Q: An arginine at the start of a helix stands out in this site on D-3-phosphoglycerate dehydrogenase, an enzyme of serine synthesis. A 74-residue minibinder lies against it.

The target sequence is: MKVLVAAPLHEKAIEILKNAGLEVVYEEYPDQEKLKELVKDVSAIIVRSKPKVTKEIIDAAPSLKVIARAGVGLDNIDVEYAKSKGIEIVNAPAASSRSVAELAIALIFSVARKVAFADRKIREGVWAKKQCMGFELEGKTLGVVGFGRIGYNVAKIAKAIGMEVLLYDVMKNDERAKEVGGRFVELEELLRNSDVVTIHVPLLESTYHLINEEKLKLMKPTAILINTSRGPIVDTNALVKALQEGWIAGAGLDVFEEEPLPKDHPLTKLDNVVLTPHIGASTVEAQERAGIEVAEKVVKILKGE

The starting binder is: MKLDIDVDKVTKEQVIKAAELIAMFYGDEIYFDPETMSEEQLREALKVMLKQIFGGAGSKEQRELKKLLEEVVQ

A model of the two together, with the target as the first chain:
Amino acid sequence: MKVLVAAPLHEKAIEILKNAGLEVVYEEYPDQEKLKELVKDVSAIIVRSKPKVTKEIIDAAPSLKVIARAGVGLDNIDVEYAKSKGIEIVNAPAASSRSVAELAIALIFSVARKVAFADRKIREGVWAKKQCMGFELEGKTLGVVGFGRIGYNVAKIAKAIGMEVLLYDVMKNDERAKEVGGRFVELEELLRNSDVVTIHVPLLESTYHLINEEKLKLMKPTAILINTSRGPIVDTNALVKALQEGWIAGAGLDVFEEEPLPKDHPLTKLDNVVLTPHIGASTVEAQERAGIEVAEKVVKILKGE
Amino acid sequence: MKLDIDVDKVTKEQVIKAAELIAMFYGDEIYFDPETMSEEQLREALKVMLKQIFGGAGSKEQRELKKLLEEVVQ
Repeated sequence: MKVLVAAPLHEKAIEILKNAGLEVVYEEYPDQEKLKELVKDVSAIIVRSKPKVTKEIIDAAPSLKVIARAGVGLDNIDVEYAKSKGIEIVNAPAASSRSVAELAIALIFSVARKVAFADRKIREGVWAKKQCMGFELEGKTLGVVGFGRIGYNVAKIAKAIGMEVLLYDVMKNDERAKEVGGRFVELEELLRNSDVVTIHVPLLESTYHLINEEKLKLMKPTAILINTSRGPIVDTNALVKALQEGWIAGAGLDVFEEEPLPKDHPLTKLDNVVLTPHIGASTVEAQERAGIEVAEKVVKILKGE
Repeated sequence: MKLDIDVDKVTKEQVIKAAELIAMFYGDEIYFDPETMSEEQLREALKVMLKQIFGGAGSKEQRELKKLLEEVVQ
């Protein structure tokens, strides 16, 4: 049985496939025409966020039994069509949770200590010391909006830094809250009392623009907002207004309502905002974990275990 | 969007399969752990999450998830 590895995959994951007696064909990020040729005789395809596994690709793969994504999400796979053909779909739903949590912490520090601004100014030849007064996190309150895998990891790290933790989630995991010394409160109480607010809810109809103009007005004028989840959870126009008018002190954003972020977007013109290009899952360790997990799942499906 | 599942009437195995399926889409933001959660905890978490996920019009991904969940619980 042949497995197409169509994206970068950790060496240990490739070893798992080979040690199970599977033939591995490796072609990093083939275009759709090349992908059609490569899939003609494969029993499995392993992808990341790319390439796309469309209806056309599935139709070109008569021996295909499993589609695997080394990561969370399934947006590049035609899931309904694959299932209609009896094809199994697997992914690695928790592989990047720690990495995203660590980026959220990096954004918190970068905004609080003006790190990105200071670095940019030095490269421009400007010694902007007077413009770089920051604040310490110790003794401050972190509001975690969404207490799933990522929110838990952020809270655990923040507790170790010496922060107090407030939690908001529709699902109240009291055991996990105790582990981080946090307590569940309503969203409005969280917003009024937090020095840092970090977003870790999924994008749903109920969370679309969850952080709107009215919610931003509840926040402290010294508070900062961090979003590493999905752009549309925060009303971008309201956020720009809040930052320009001083309703909040700053923001750190890895995600946007439009990606790529347009070159002249108002967010790019604000000195109190740190921007990263959707890199929360972009670590060697997340790729290793995701690769190993999907390789194990592919072996289980193809070898009948 | 409406999901025709009575979480109290499906088996523990179906609850776990449903939770695993939700994790494929939202595993970073939604936490299920069959290893540490009781059957009662899993069922309550599933009820809360299904209401949250499917309480509105729904995205393409939510429509795909809905169909997959309905197959799990038959």

What kind of evidence is there?

A: All structures and binding effects are computed; none of these binders has been made or assayed. Each candidate is compared with the baseline, the best design so far.

Q: In the binder's second helix, Gln52 rests on target Val170 and Leu204, and Ile53 grazes Leu204. What does Gln52Glu/Ile53Thr do?

A: It is far inferior by the score. No reliable pose emerges, so contacts cannot explain why.

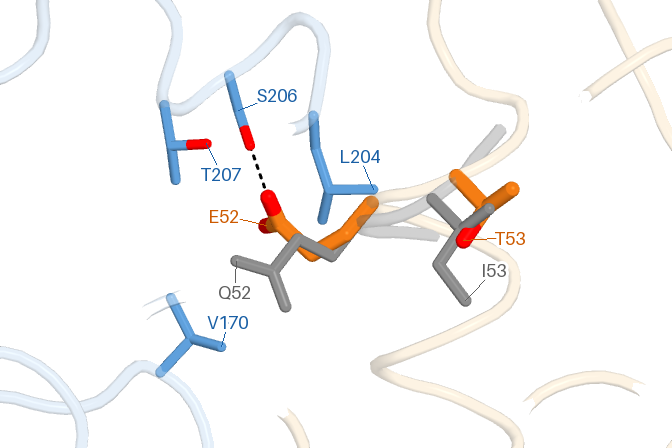
Gln52Glu/Ile53Thr near target Val170 and Leu204, with old side chains gray, new ones orange and target residues blue. Throughout, dashed lines are the polar contacts of just the one model drawn; the discussion ignores those that don't recur across predictions.

Q: Next is Ala23Phe/Glu29Ser/Gln52Thr/Lys67Asn. Ala23 touches target Pro93, Glu29 touches Val201 and Pro202, Gln52 meets Val170 and Leu204, and Lys67 pairs with Glu80.

A: Predicted binding is about unchanged. Phe23 keeps Pro93, Ser29 keeps only Pro202, Thr52 makes glancing contact, and Asn67 hydrogen-bonds to Glu80. Gains and losses may cancel.

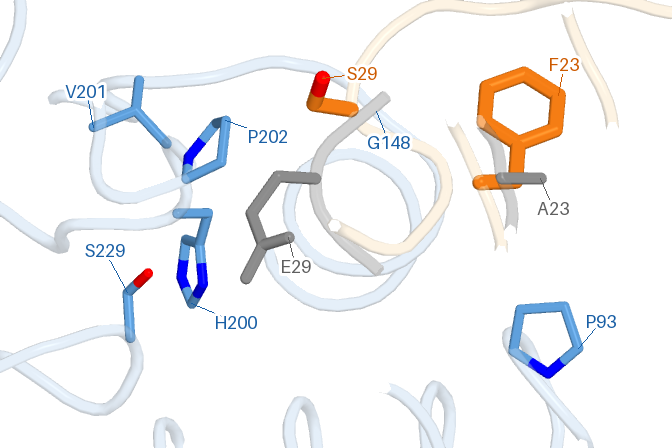
Glu29Ser and Ala23Phe with target Pro93, Val201 and Pro202.

Q: What about Glu29Tyr alone, where the first helix meets target Val201 and Pro202?

A: It is predicted to bind better and becomes the baseline. Tyr29 packs against His200, Val201 and Pro202 and hydrogen-bonds to Ser229 and Arg230. A ring probably suits this largely nonpolar surface better than a carboxylate.

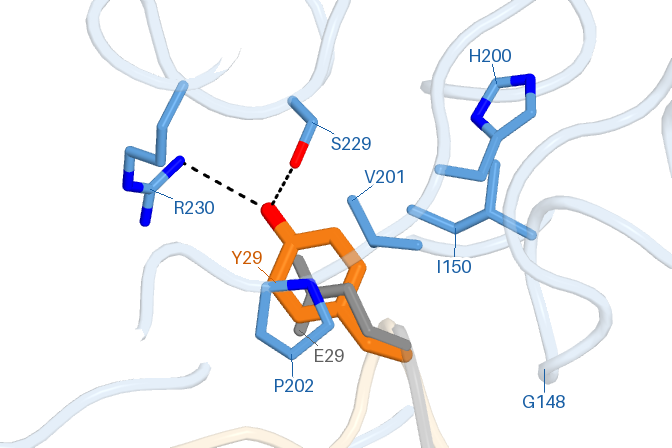
Glu29Tyr with target His200, Pro202, Ser229 and Arg230.

Q: Tyr29Phe/Ala57Ser alters that tyrosine and a loop alanine whose backbone bonds to target Glu205. How does it fare?

A: It is superior by the score, and both replacements carry forward. Ser57 adds a side-chain hydrogen bond to Glu205, while Phe29 retains only Pro202. This candidate alone cannot apportion the credit.

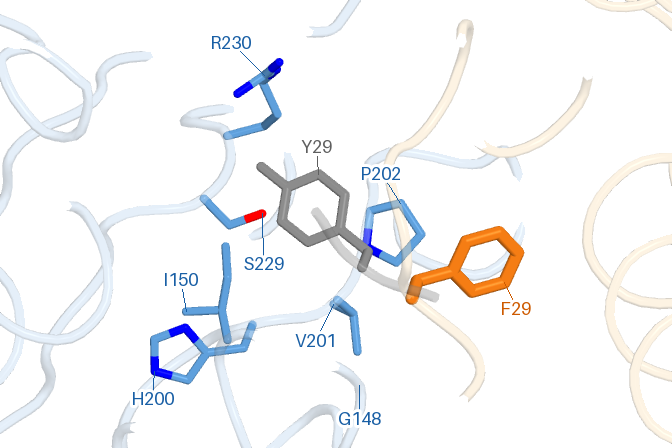
Tyr29Phe with target His200, Val201 and Pro202.

Q: And Phe29Tyr by itself, at the ring touching target Pro202?

A: Predicted binding is worse. Tyr29 regains His200, Val201 and the Ser229 bond, but binder Asp28 loses its salt bridge to target Arg149, bonding to Ser97 and Ile150 instead. The ring may matter partly through how it seats its neighbor.

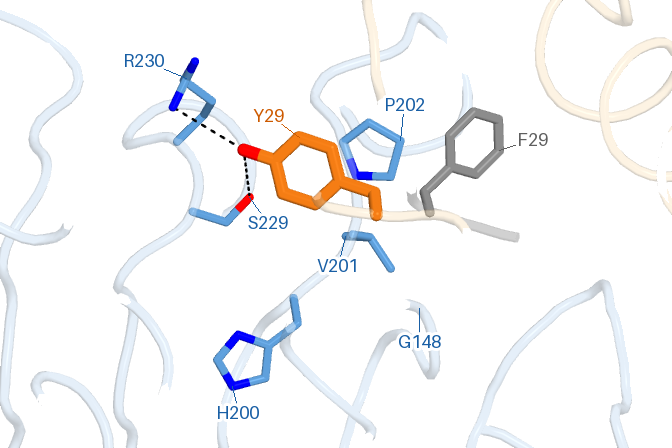
Phe29Tyr with target His200, Pro202 and Ser229.

Q: Binder Ala45 touches target Met171, and Lys67 pairs with Glu80. What comes of Ala45Arg/Lys67Tyr?

A: The score is level. Arg45 keeps Met171 and bonds to the Asn173 backbone; Tyr67 gives up the salt bridge and lies against Glu80 and Lys83. That bridge seems dispensable.

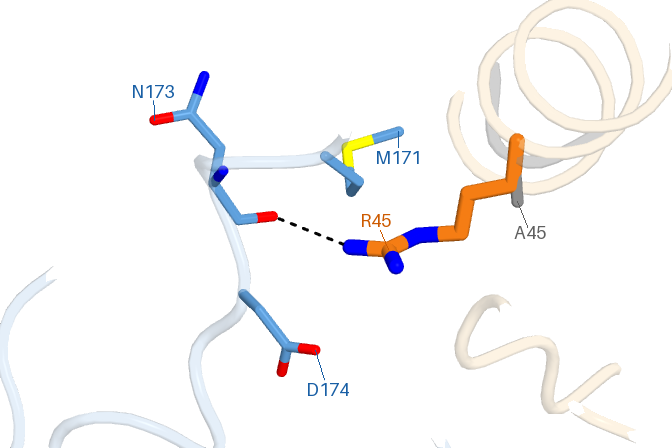
Ala45Arg with target Met171 and Asn173.

Q: Val48Ile/Arg63Asn changes a valine on target Val170 and Met171, and a third-helix arginine with no lasting target contact.

A: Little changes in predicted binding. Ile48 covers the same residues and Asn63 stays unengaged, so the extra carbon apparently finds nothing new.

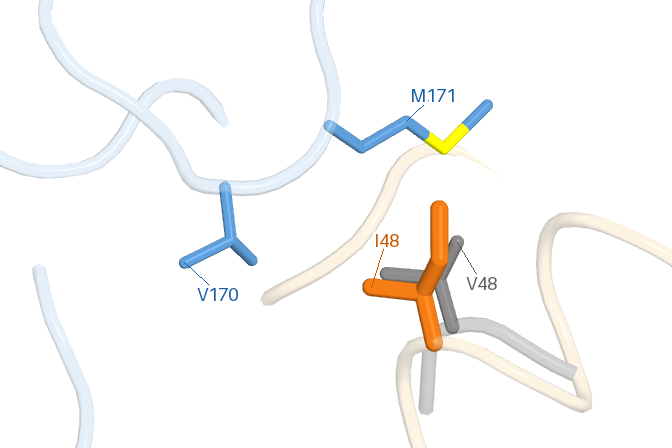
Val48Ile with target Val170 and Met171.

Q: What of Phe29Tyr/Lys67Arg, at the contacts with target Pro202 and Glu80?

A: This candidate is inferior by the score. Arg67 preserves its salt bridge and Tyr29 spans His200 to Pro202, but binder Asp28 again loses its charge pairing with Arg149. The tyrosine is the likelier cause, given its result alone.

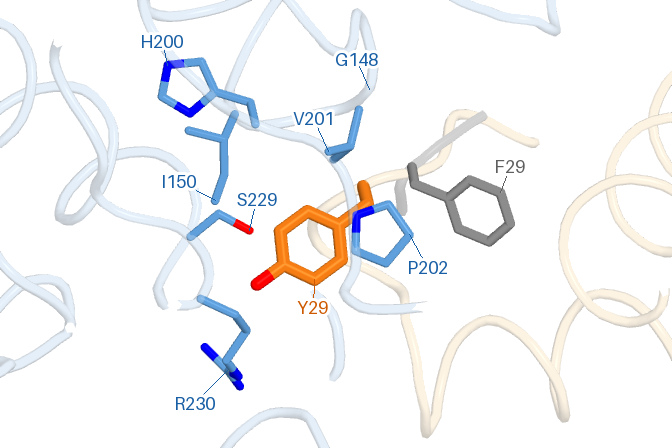
Phe29Tyr with target His200, Val201 and Pro202.

Q: Ser57 holds target Glu205 through backbone and side chain. Does Ser57Ala matter?

A: The two score about alike. The backbone bond survives, so the hydroxyl seems to add little, which points to Phe29 for the earlier gain.

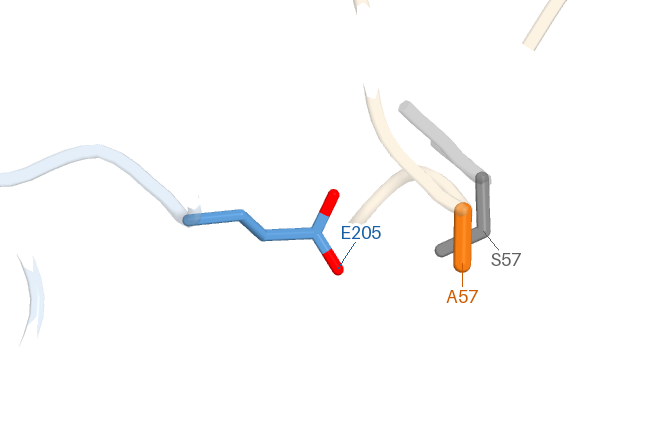
Ser57Ala with target Glu205.

Q: Take Gln52Tyr/Arg63Pro. Gln52 now touches only target Val170, and Arg63 has no steady partner.

A: It is predicted to bind worse. Tyr52 reaches Val170, Leu204 and Thr207, yet binder Ser57 loses its backbone bond to Glu205. The ring may displace that loop, or Pro63, still out of contact, may distort its helix.

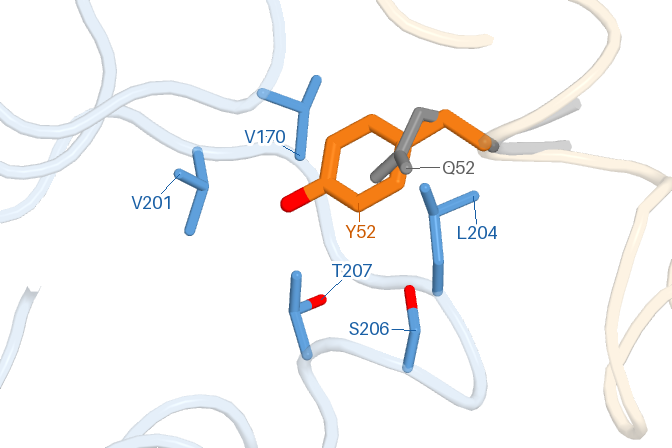
Gln52Tyr with target Val170, Leu204 and Thr207.

Q: Binder Glu64 packs on and backbone-bonds to target Val79 and Glu80, close to the like charges of Asp78 and Glu80. What follows from Glu64Thr?

A: No real difference in the score. Thr64 touches just Val79; relief of repulsion perhaps offsets the lost bonds.

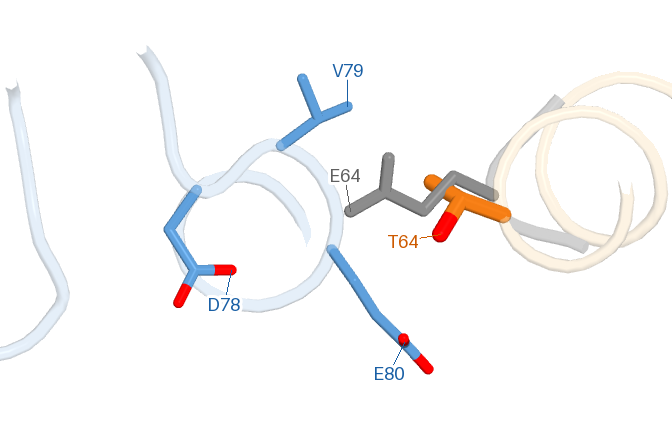
Glu64Thr with target Asp78, Val79 and Glu80.

Q: Tyr26 lies on target Leu204, and Gln52 on Val170. How about Tyr26Arg/Gln52Glu?

A: Predicted binding is far worse. Arg26 leaves Leu204 and bonds to the Leu203 backbone, while Glu52 keeps Val170 and bonds to Ser206. Charges probably suit this greasy patch poorly. Both candidates with Glu52 fall sharply, though neither isolates it.

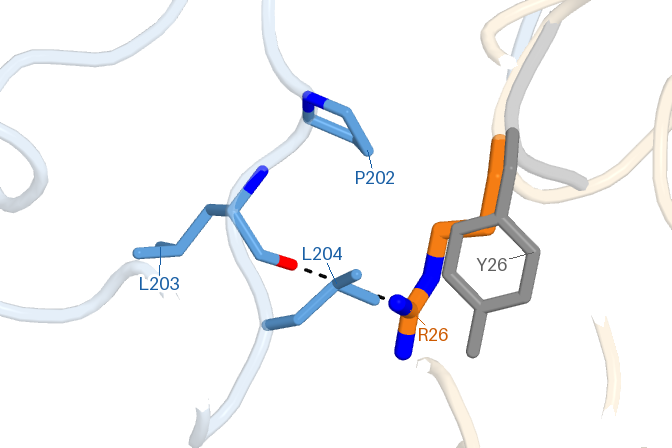
Tyr26Arg with target Leu203 and Leu204.

Q: Consider Gly27Ile/Phe29Tyr/Ser57Thr/Arg63Ile. Gly27 brushes target Val72 and Pro93, Phe29 touches Pro202, Ser57 holds Glu205, and Arg63 is free.

A: By the score, it is far inferior. Ile27 presses on Val72, Tyr29 regains His200, Val201 and Ser229, Thr57 keeps Glu205, and Ile63 stays free. Beyond the tyrosine's known cost, bulk in place of glycine may crowd the interface.

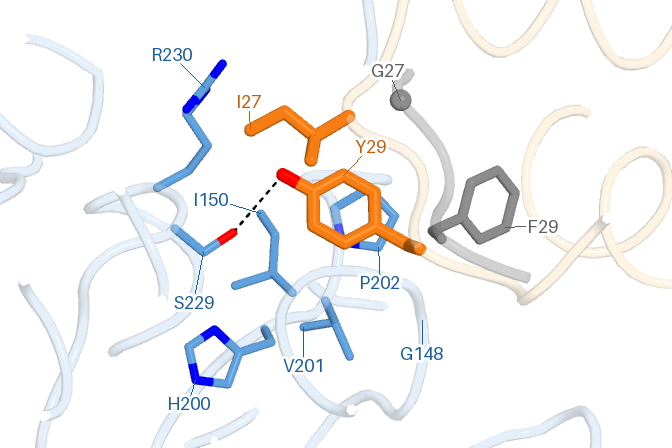
Phe29Tyr and Gly27Ile with target Ile150, His200 and Pro202.

Q: Then Asp28Pro/Phe29Tyr/Met49Tyr/Glu64Thr? Asp28 forms a salt bridge and backbone bond with target Arg149, Phe29 touches Pro202, Met49 has no steady partner, and Glu64 meets Val79 and Glu80.

A: It is predicted to bind better, and the whole set enters the baseline. Pro28 packs on Val72 and Ile150, with backbone bonds to Arg149 and Ile150, and binder Ile30 adds a backbone bond to Arg149. Tyr29 spans His200 to Pro202, Tyr49 reaches Met171, and Thr64 keeps Val79. With no Asp28 salt bridge to lose, tyrosine may cost less, but no single replacement can be credited.

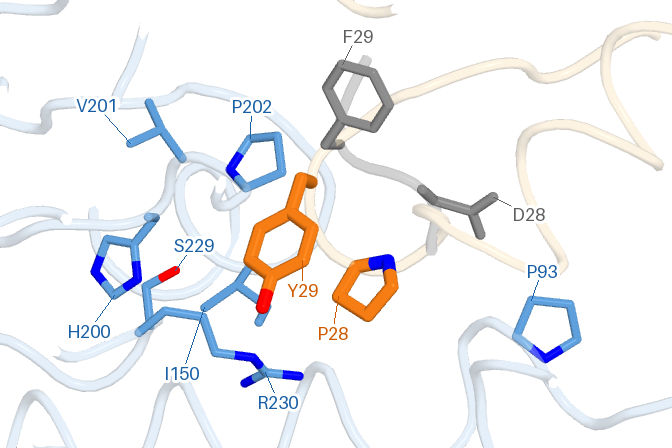
Asp28Pro and Phe29Tyr with target Ile150, His200 and Pro202, the old binder overlaid on the new pose.

Q: Phe25Tyr/Tyr29His/Val48Ile/Ser57Thr alters contacts with, respectively, target Leu74, His200 to Pro202, Val170 and Met171, and Glu205. The result?

A: It is on a par with the baseline by the score. Those contacts persist, and His29 also touches Ser229 and bonds to the His200 backbone. Similar shapes seem tolerated.

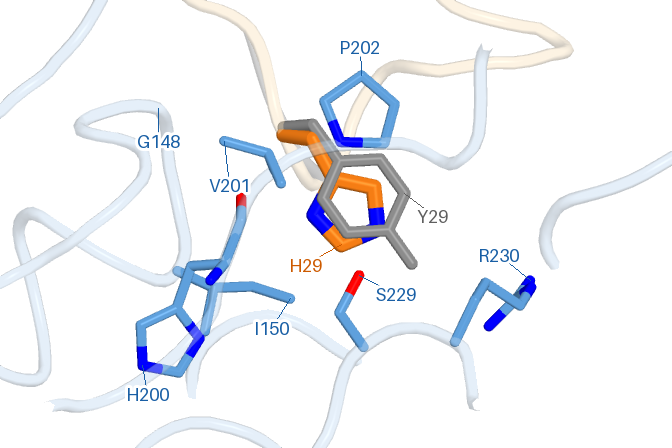
Tyr29His with target His200, Pro202 and Ser229.

Q: Binder Met24 nestles among target Leu74, Ile89, Val90 and Asn91, its backbone bonded to Gly73 and Asn91. What does Met24Arg do?

A: Worse binding is predicted. Arg24 keeps Asn91 and bonds to the Ile89 backbone, but the hydrophobic packing and the Gly73 bond disappear. A charged tip presumably cannot replace methionine's nonpolar fit.

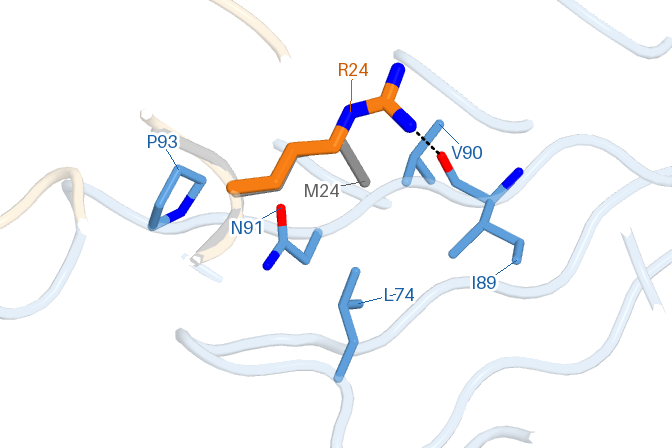
Met24Arg with target Leu74, Ile89, Val90 and Asn91.

Q: And Gln52Met, where the glutamine again touches target Val170 and Leu204?

A: The score holds about steady. Met52 covers the same residues, suggesting that the amide is unnecessary.

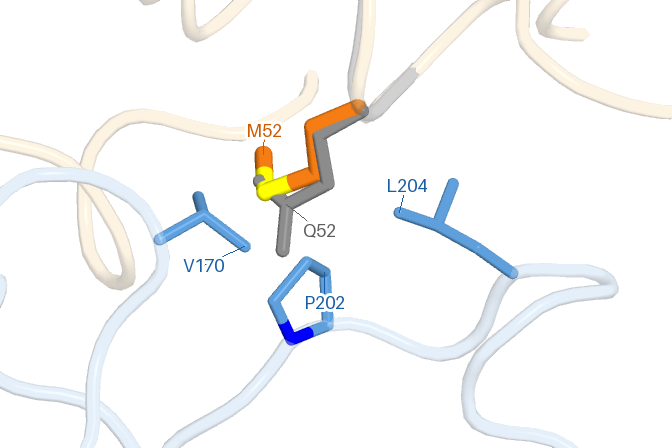
Gln52Met with target Val170 and Leu204.

Q: Which design is best overall?

A: The one carrying Asp28Pro/Glu29Tyr/Met49Tyr/Ala57Ser/Glu64Thr. It is far superior to the start by the score, and its interface is modelled with confidence.

Its sequence is: MKLDIDVDKVTKEQVIKAAELIAMFYGPYIYFDPETMSEEQLREALKVYLKQIFGGSGSKEQRTLKKLLEEVVQ

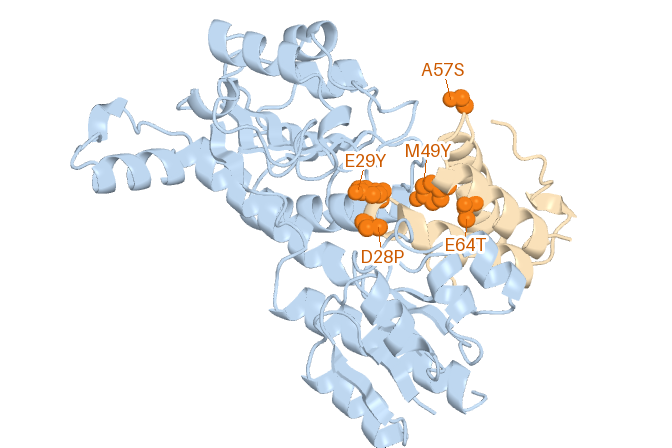
The final complex, with target pale blue, binder pale orange and side chains differing from the start as orange spheres.

Q: What does this target want from a binder?

A: The predictions favor nonpolar packing anchored by backbone hydrogen bonds, chiefly from the binder's first helix. That means methionine at binder position 24 against target Leu74 and Ile89, aromatics at 25 and 26 on Leu74 and Leu204, and probably glycine at 27. Position 29 favors a ring on Pro202: phenylalanine beside Asp28, while tyrosine or histidine serves beside Pro28, where the backbone engages target Arg149 and Ile150.

In the second helix, they favor uncharged side chains at 48, 49 and 52 over target Val170, Met171 and Leu204. A small residue at 57 keeps the backbone bond to Glu205, and binder positions 45, 64 and 67 look permissive. The predictions disfavor arginine at 24 and, on evidence from combined replacements only, arginine at 26, bulk at 27, glutamate or tyrosine at 52, and proline at 63.